The target is an XRE-family DNA-binding transcriptional regulator from Bacillota, possibly a single domain of it. Its site is mostly helical, and the binder is an antibody Fv.

Target sequence: MIVYDRLWNTMTQKGVTQYRLVVNGISHSTLARLKKNQTVNTDTLNKLCSILNCDIEEIVEYRAE

Starting Fv: VH: EVQLVQSGAEVKKPGESLKISCKGSGYTFSKFRDGWVRQMPGKGLEWMGIIVAADSDTRYSPSFQGQVTISADKSITTAYLQWSSLKASDTAMYYCARLLAPYTNYYAYWGQGTLVTVSS VL: DIVMTQTPLSSPVTLGQPASISCRSSQSLVNPSGNNQLSWLQQRPGQPPRLLIYKASNRFSGVPDRFSGSGAGTDFTLKISRVEAEDVGVYYCMQSNQAPQTFGGGTKVEIK

Modelled complex:
């Protein structure tokens, strides 16, 4: 299962708010999907890495089951 | 296995500059994220800030913004805490702490501390 | 800033008896994933802090099972089921849900 727990930790460490994500093109509906560990486009992952200046491993994690 | 080794104790006068270090041993150097924590004599812990070594992005507690500089040299896995002009009120123990991994929010590794004494 | 309030300030305990330390935050520590971003640290006399508990209830590697964390939201508890001599020191809660990260004021555990 793909989860986004790491995203929220990375945002805290870098001082990036959810509002900053929205202003930089992450829609409220996409944000809601991330919070629920639901499907998002890889373009969203590109944006997140760009906004946070980080690698993909700091955003997503695969968890068995 | 991961160890954080800090530079030795310092005795300084007000107005002098100082740069103390925290060197890590271990794994991927470009990924480390280190916090600095102050403990004044007989007092509790105060979070000063954090650095993301990969891009030198720093975040400071408002209480320390403009008071200190946090930096890193990822080629030698070392973080630094620096004052341009020390005050007597800077007398404290300073700890570095490293997150277990960049995607965690808990400080799993702690340095031994650097005692800084500032007196005339 | 999230204010962390610890009680008691001092906890003198007879060897082998339980100790309980409380931490309250001024705001919820639940992050968007539903995790409580609360850690417990131990500082033995003359030593650096040591991580005991993360995410409110998870024991860190190498921490004895007599240490347990509980609570959620704004109210958290660290328990030592049977205090040993090596448990003497000051215990801090720390929130990592919002920058600046902040500590509780500390609770001194000592043997009476």
């Amino acid at each position: 299962m793909i989860v986004y727990d790491r995203l929220w930790n990375t945002m805290t460490q870098k001082g990036v708010t959810q509002y900053r994500l929205v202003v930089n093109g992450i829609s409220h509906s996409t944000l809601a999907r991330l919070k629920k560990n639901q499907t998002v486009n890889t373009d969203t992952l590109n944006k997140l890495c760009s906004i946070l200046n980080c690698d993909i491993e700091e955003i997503v994690e695969y968890r068995a089951e | 296995e991961v160890q954080l080794v800090q530079s030795g104790a310092e005795v300084k006068k007000p107005g002098e500059s100082l740069k103390i270090s925290c060197k890590g041993s271990g794994y991927t150097f470009s990924k480390f994220r280190d916090g600095w924590v102050r403990q004044m004599p007989g007092k509790g812990l105060e979070w000063m800030g954090i650095i993301v070594a990969a891009d030198s992005d720093t975040r400071y507690s408002p209480s320390f913004q403009g008071q200190v500089t946090i930096s890193a040299d990822k080629s030698i896995t070392t973080a630094y805490l620096q004052w341009s002009s020390l005050k007597a009120s800077d007398t404290a123990m300073y700890y570095c702490a490293r997150l277990l991994a960049p995607y965690t929010n808990y400080y799993a590794y702690w340095g031994q501390g650097t005692l800084v004494t500032v007196s005339s | 800033d999230i204010v962390m309030t610890q009680t008691p300030l001092s906890s003198p305990v007879t060897l082998g008896q339980p100790a309980s330390i409380s931490c309250r935050s001024s705001q919820s520590l639940v992050n968007p994933s539903g995790n409580n971003q609360l850690s417990w640290l131990q500082q033995r006399p003359g030593q650096p802090p040591r991580l005991l508990i993360y995410k409110a209830s998870n024991r860190f590697s190498g921490v004895p099972d007599r240490f347990s964390g509980s609570g959620a939201g704004t109210d958290f508890t660290l328990k030592i089921s049977r205090v040993e001599a090596e448990d003497v020191g000051v215990y801090y809660c720390m929130q990592s849900n919002q920058a600046p990260q902040t500590f509780g004021g500390g609770t001194k555990v000592e043997i009476k």

Numbering runs sequentially along each chain and follows no antibody scheme. At the start, the heavy-chain loops meet target Arg6, Asn9, Gln13 and Lys14, along with Asn53 and the acidic Asp55, Glu57 and Glu58. The light-chain CDR-L1 loop meets target Asp5, Trp8 and Lys35. All structures and binding outcomes here are computed predictions, with nothing measured. Each candidate is compared with the parent sequence, the best design up to that point.

## Heavy-chain Arg59Lys

Up, down or flat: how does heavy-chain Arg59Lys affect binding?

Prediction: Flat, so the parent sequence stays.

In CDR-H2, arginine lies against target Lys14 and hydrogen-bonds to its backbone. Lysine keeps the charge but rests on target Gly15 instead. Elsewhere, heavy-chain Tyr103 gains contacts with target Glu57 and Glu58, while heavy-chain Lys31 loses its salt bridge to target Asp55. Gains and losses may cancel.

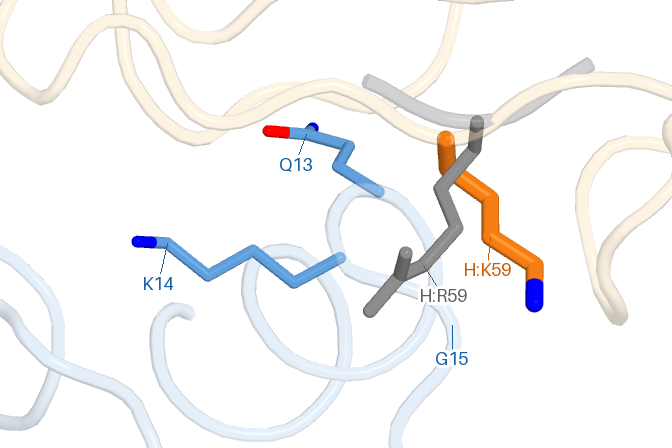
Heavy-chain Arg59Lys, with the old side chain gray, the new one orange, and target Gln13, Lys14 and Gly15 blue. Throughout, dashed lines are the polar contacts of just the one model drawn; the text counts only contacts that most of the models share.

## Light-chain Ala99Leu

What does light-chain Ala99Leu do to affinity for the target?

Prediction: It raises it, and the replacement is carried forward.

This CDR-L3 alanine only grazes target Thr12, whereas leucine also brushes Gln13 and Gly15. Heavy-chain Ile50 now settles against target Gln13, so the larger hydrophobic side chain may make the local fit snugger. That apparently outweighs heavy-chain Arg59 coming near the similarly charged target Arg20.

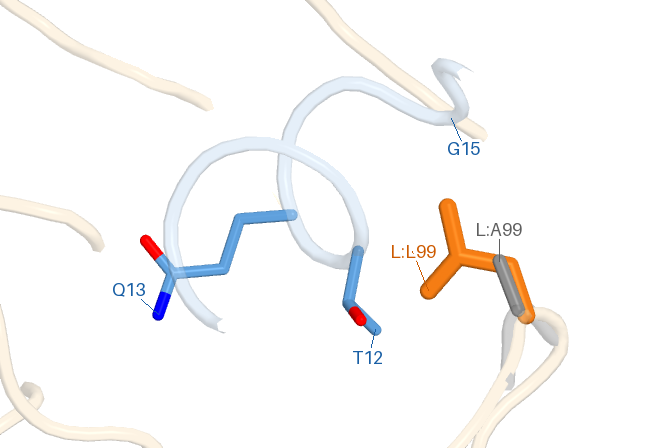
Light-chain Ala99Leu beside target Thr12, Gln13 and Gly15.

## Light-chain Ser33Ala

Is light-chain Ser33Ala worth synthesizing if the goal is tighter binding?

Prediction: No, it probably binds far worse.

The CDR-L1 serine sits against target Asp5 and hydrogen-bonds to both Asp5 and Trp8. A hydroxyl can donate to a carboxylate and accept from an indole, and alanine's methyl does neither. Losing it is the likely cause, although this candidate cannot be placed reliably on the target.

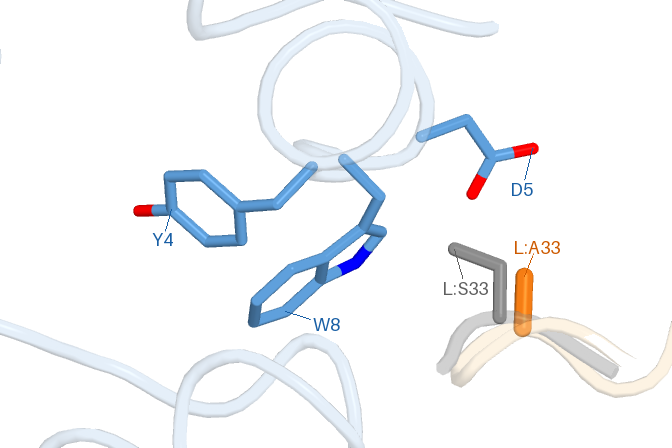
Light-chain Ser33Ala laid onto the parent's pose, with target Tyr4, Asp5 and Trp8.

## Heavy-chain Arg59Glu

What is the effect of heavy-chain Arg59Glu on binding?

Prediction: Negative.

Reversing the charge removes the potential repulsion from target Arg20, and glutamate lies against target Lys14. However, the hydrogen bond to the Lys14 backbone disappears, as a carboxylate cannot donate one. The charge relief seems too small to compensate.

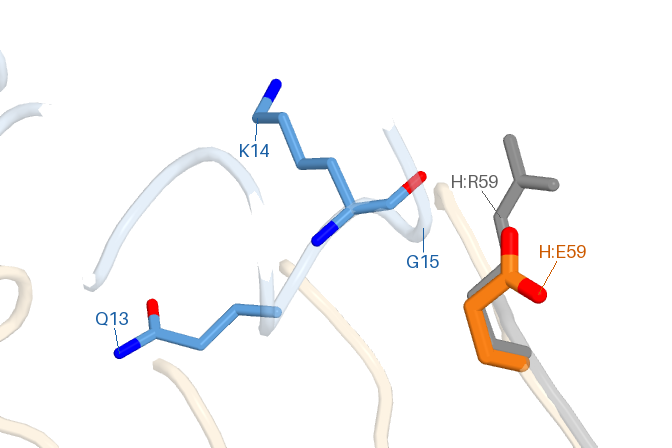
Heavy-chain Arg59Glu beside target Gln13, Lys14 and Gly15.

## Heavy-chain Phe29Ser + light-chain Asn31Asp

What is the expected outcome of heavy-chain Phe29Ser + light-chain Asn31Asp?

Prediction: Probably improved binding. Both replacements join the parent sequence.

Position 29 in CDR-H1 has no lasting target contact in either form, and position 31 in CDR-L1 skims target Trp8 and Asn9 as before. The gains appear elsewhere: light-chain Gln37 hydrogen-bonds to target Asn9, and light-chain Leu99 closes against target Thr12. The effect may be indirect, and this candidate cannot assign it to either replacement.

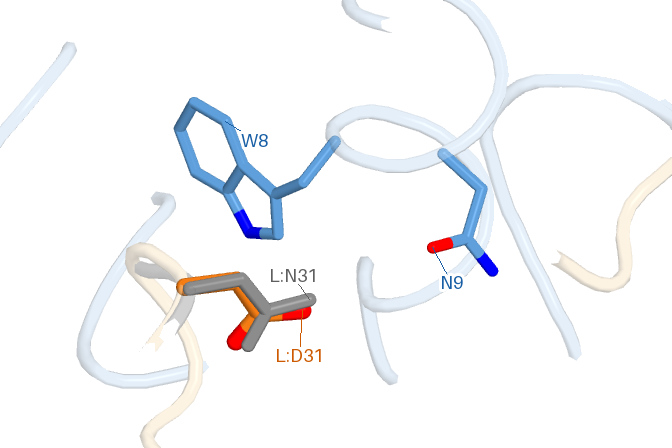
Light-chain Asn31Asp beside target Trp8 and Asn9.

## Heavy-chain Val52Phe + light-chain Gln101Asn

Does binding go up, go down or stay flat with heavy-chain Val52Phe + light-chain Gln101Asn?

Prediction: Down, sharply.

The CDR-H2 valine rests on target Lys14, and phenylalanine reaches Gln13 too. Yet heavy-chain Ile50 loses its packing against target Gln13, as does light-chain Leu99 against target Thr12. The ring may crowd its neighbours. Position 101 in CDR-L3 has no consistent target contact either way, but shortening it could still disturb the loop, so the blame cannot be divided.

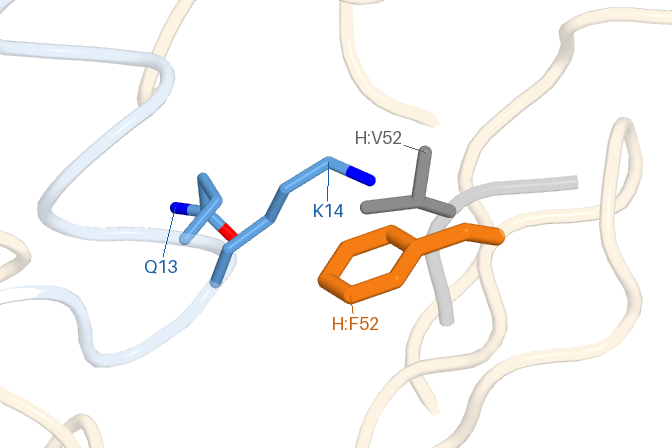
Heavy-chain Val52Phe beside target Gln13 and Lys14.

## Heavy-chain Leu99Tyr

What does heavy-chain Leu99Tyr do to affinity?

Prediction: It lowers it.

Both side chains at this CDR-H3 position lie against target Gln13, so the contacts do not explain the drop. A rigid, bulkier ring may simply fit the space less well.

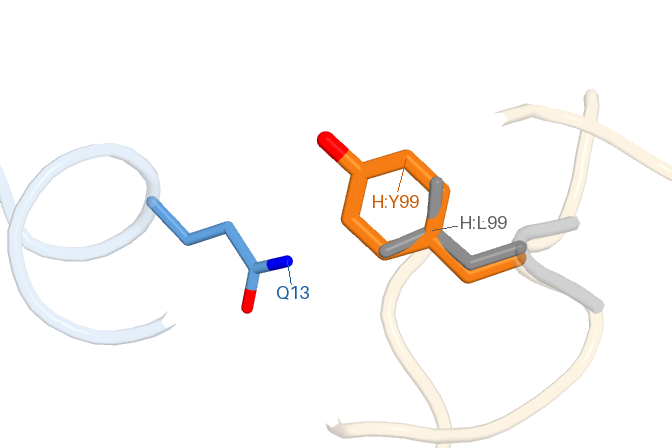
Heavy-chain Leu99Tyr beside target Gln13.

## Heavy-chain Tyr103Thr

Is heavy-chain Tyr103Thr worth making for tighter binding?

Prediction: Probably not; binding looks unchanged, and tyrosine stays.

Threonine preserves this CDR-H3 residue's packing against target Arg6 and its backbone hydrogen bond to target Asn9. It adds a hydrogen bond to Arg6 and contact with target Glu58, while heavy-chain Arg33 stops packing against target Gln13. The aromatic ring appears dispensable.

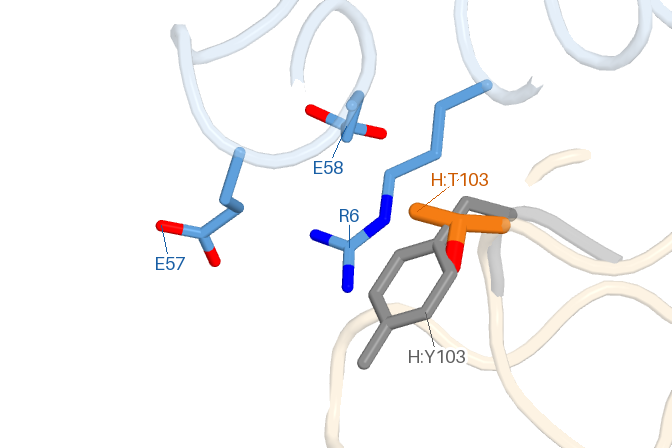
Heavy-chain Tyr103Thr beside target Arg6, Glu57 and Glu58.

## Light-chain Ser96Thr

What verdict describes the effect of light-chain Ser96Thr on binding?

Prediction: Positive. The replacement is kept.

Serine and threonine alike make only glancing contact with target Thr12 from CDR-L3. Heavy-chain Arg33 shifts its packing from target Gln13 to Thr10, and light-chain Leu99 eases away from Thr12. The added methyl may adjust how the loops sit together, though no new direct contact accounts for the gain.

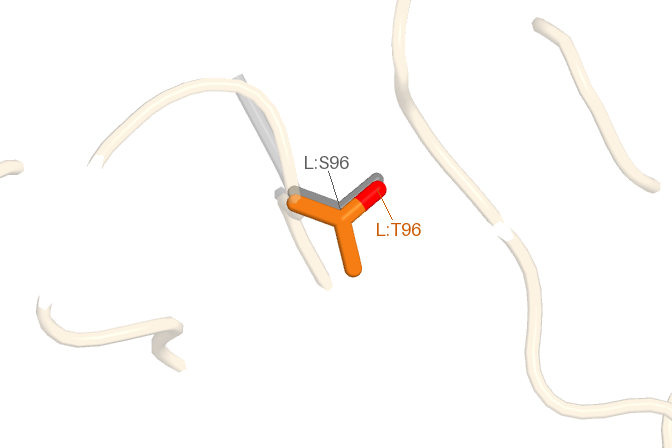
Light-chain Ser96Thr, with no target residue near enough to be drawn.

## Heavy-chain Arg33His + light-chain Pro32Gln

What outcome should we expect from heavy-chain Arg33His + light-chain Pro32Gln?

Prediction: Probably greatly diminished binding.

The CDR-H1 arginine hydrogen-bonds to target Thr10 and Gln13 and forms a salt bridge with Glu58. Histidine, shorter and mostly neutral, engages only Gln13. In CDR-L1, glutamine keeps proline's contact with target Trp8 but gives up Lys35. Among other shifts, heavy-chain Asp57 loses its salt bridge to target Lys14. The missing charge pairs plausibly matter, but either replacement may contribute.

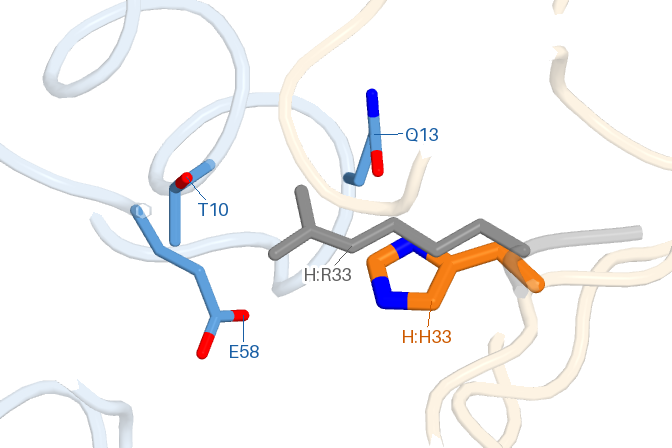
Heavy-chain Arg33His beside target Thr10, Gln13 and Glu58.

## Light-chain Pro32Leu

Up, down or flat: where does light-chain Pro32Leu take binding?

Prediction: Down.

Leucine retains proline's contacts with target Trp8 and Lys35 and even adds Gln18, so lost contact is no explanation. Proline restricts the backbone, and that rigidity may help position the neighbouring light-chain Ser33.

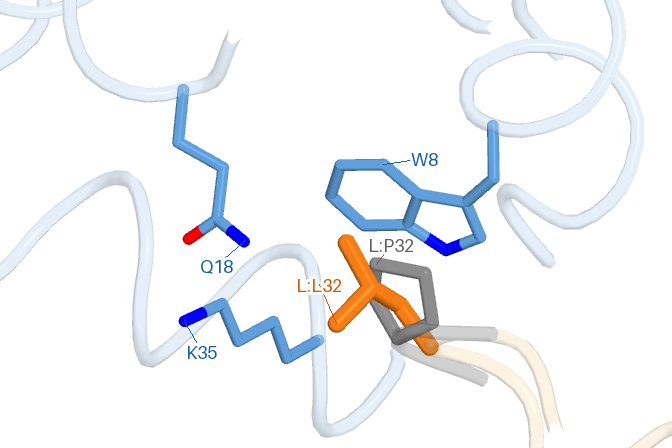
Light-chain Pro32Leu beside target Trp8, Gln18 and Lys35.

## Heavy-chain Lys31Tyr + light-chain Asn97Thr

What does heavy-chain Lys31Tyr + light-chain Asn97Thr do to affinity?

Prediction: It lowers it greatly.

The CDR-H1 lysine forms salt bridges with target Asp55 and Glu57, whereas uncharged tyrosine finds no stable partner. In CDR-L3, a faint contact with target Thr12 becomes a backbone hydrogen bond, while light-chain Gln37 loses its bond to target Asn9. Removing a positive charge beside an acidic patch is a plausible cause, though neither replacement is tested alone.

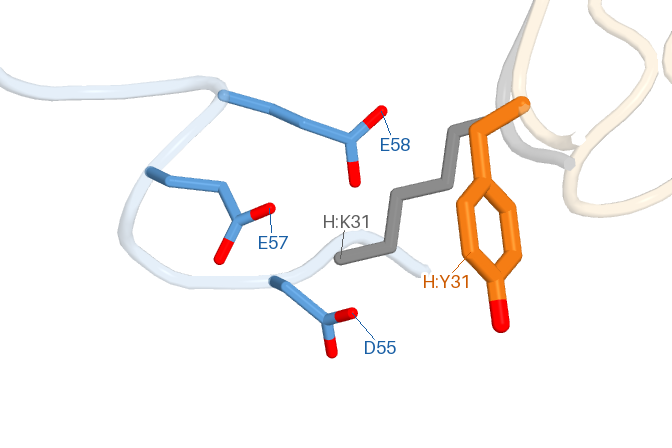
Heavy-chain Lys31Tyr beside target Asp55, Glu57 and Glu58.

## Heavy-chain Arg59Trp

Would heavy-chain Arg59Trp be worth synthesizing to tighten binding?

Prediction: No, it probably binds worse.

Tryptophan merely brushes target Lys14 and Gly15, without arginine's close packing or its bond to the Lys14 backbone. Heavy-chain Asp57 also stops packing against Lys14. Leu99 of each chain gains contact, apparently too little to offset a ring that seems poorly suited here.

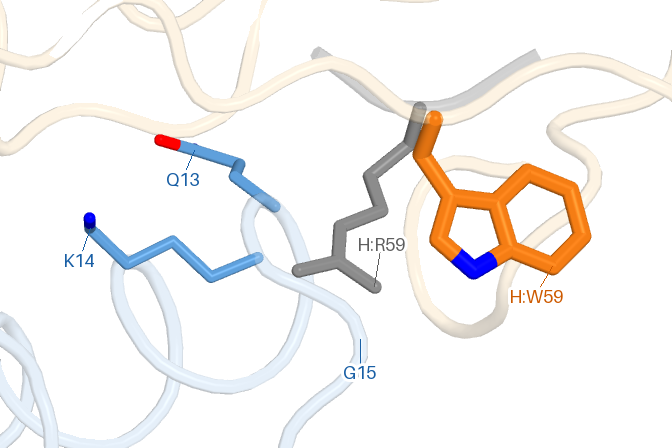
Heavy-chain Arg59Trp beside target Gln13, Lys14 and Gly15.

## Light-chain Asp31Asn

What effect does light-chain Asp31Asn have on binding?

Prediction: Neutral. Aspartate stays in the parent sequence.

The restored asparagine still skims target Trp8 and Asn9. Light-chain Asn35 and Gln37 lose hydrogen bonds to target Asp5 and Asn9, respectively, at no evident cost. Aspartate thus seems unnecessary in this background, which hints at a role for heavy-chain Phe29Ser in their earlier joint gain without proving one.

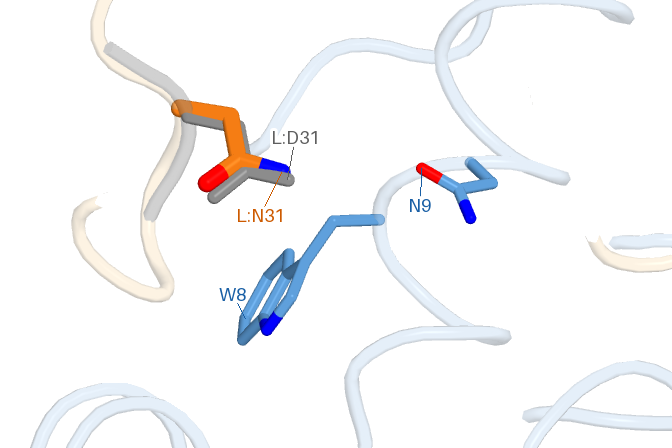
Light-chain Asp31Asn beside target Trp8 and Asn9.

## Heavy-chain Asn105Asp

What is the expected binding outcome of heavy-chain Asn105Asp?

Prediction: Probably much weaker binding.

This CDR-H3 asparagine lies against target Asn9 and hydrogen-bonds to target Gln13. Aspartate has nearly the same shape but exchanges a hydrogen-bond donor for a negative charge, which may be costly to bury among neutral amides. No dependable bound structure emerges, so its contacts are unknown.

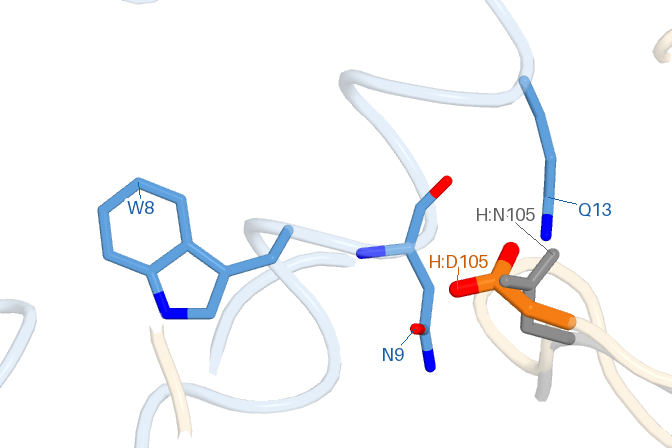
Heavy-chain Asn105Asp laid onto the parent's pose, with target Trp8, Asn9 and Gln13.

## Heavy-chain Arg59Thr

Does heavy-chain Arg59Thr move binding up or down, or leave it flat?

Prediction: Down.

Threonine only grazes target Gln13 and Lys14, and the bond to the Lys14 backbone is gone. Lysine is tolerated in an earlier parent sequence without that bond, while glutamate, tryptophan and threonine all fall behind. The position therefore seems to prefer a long, flexible, positive side chain.

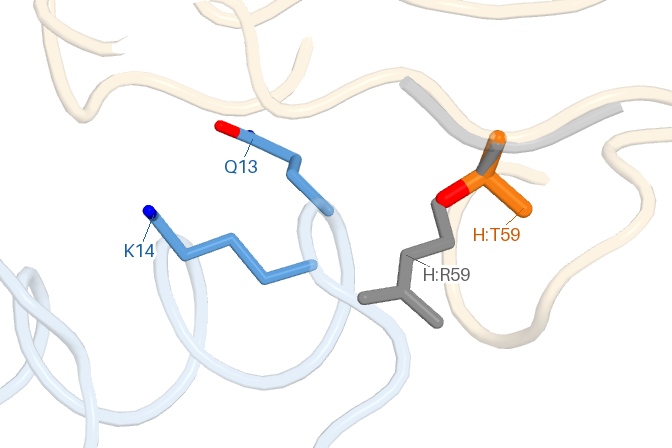
Heavy-chain Arg59Thr beside target Gln13 and Lys14.

## What the predictions favor

The best design is the light-chain Ser96Thr candidate, which also carries light-chain Ala99Leu and heavy-chain Phe29Ser + light-chain Asn31Asp. It is predicted to bind far better than the start, with a confidently modelled interface.

Final Fv: VH: EVQLVQSGAEVKKPGESLKISCKGSGYTSSKFRDGWVRQMPGKGLEWMGIIVAADSDTRYSPSFQGQVTISADKSITTAYLQWSSLKASDTAMYYCARLLAPYTNYYAYWGQGTLVTVSS VL: DIVMTQTPLSSPVTLGQPASISCRSSQSLVDPSGNNQLSWLQQRPGQPPRLLIYKASNRFSGVPDRFSGSGAGTDFTLKISRVEAEDVGVYYCMQTNQLPQTFGGGTKVEIK

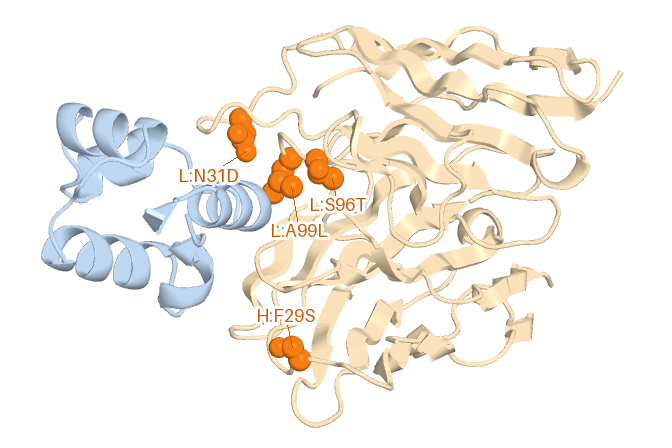
The final complex, with the target pale blue, the binder pale orange, and side chains that differ from the start as orange spheres.

The predictions favor positive side chains at heavy-chain 31 and 33, facing target Asp55, Glu57 and Glu58, although that evidence comes from paired replacements. Around target Lys14, they favor arginine or lysine at heavy-chain 59, alongside heavy-chain Asp55, Asp57 and a compact Val52. Target Asn9 and Gln13 suit a neutral amide at heavy-chain 105, and the patch around target Asp5 and Trp8 suits light-chain Pro32 followed by the hydroxyl of Ser33.

At the edge of the interface, modest added bulk at light-chain 96 and 99 improves predicted binding, and heavy-chain 103 accepts tyrosine or threonine. The predictions argue against large rings at heavy-chain 59 and 99, and possibly 52, against negative charge at heavy-chain 59 or 105, and against giving up the proline or hydroxyl at light-chain 32 and 33.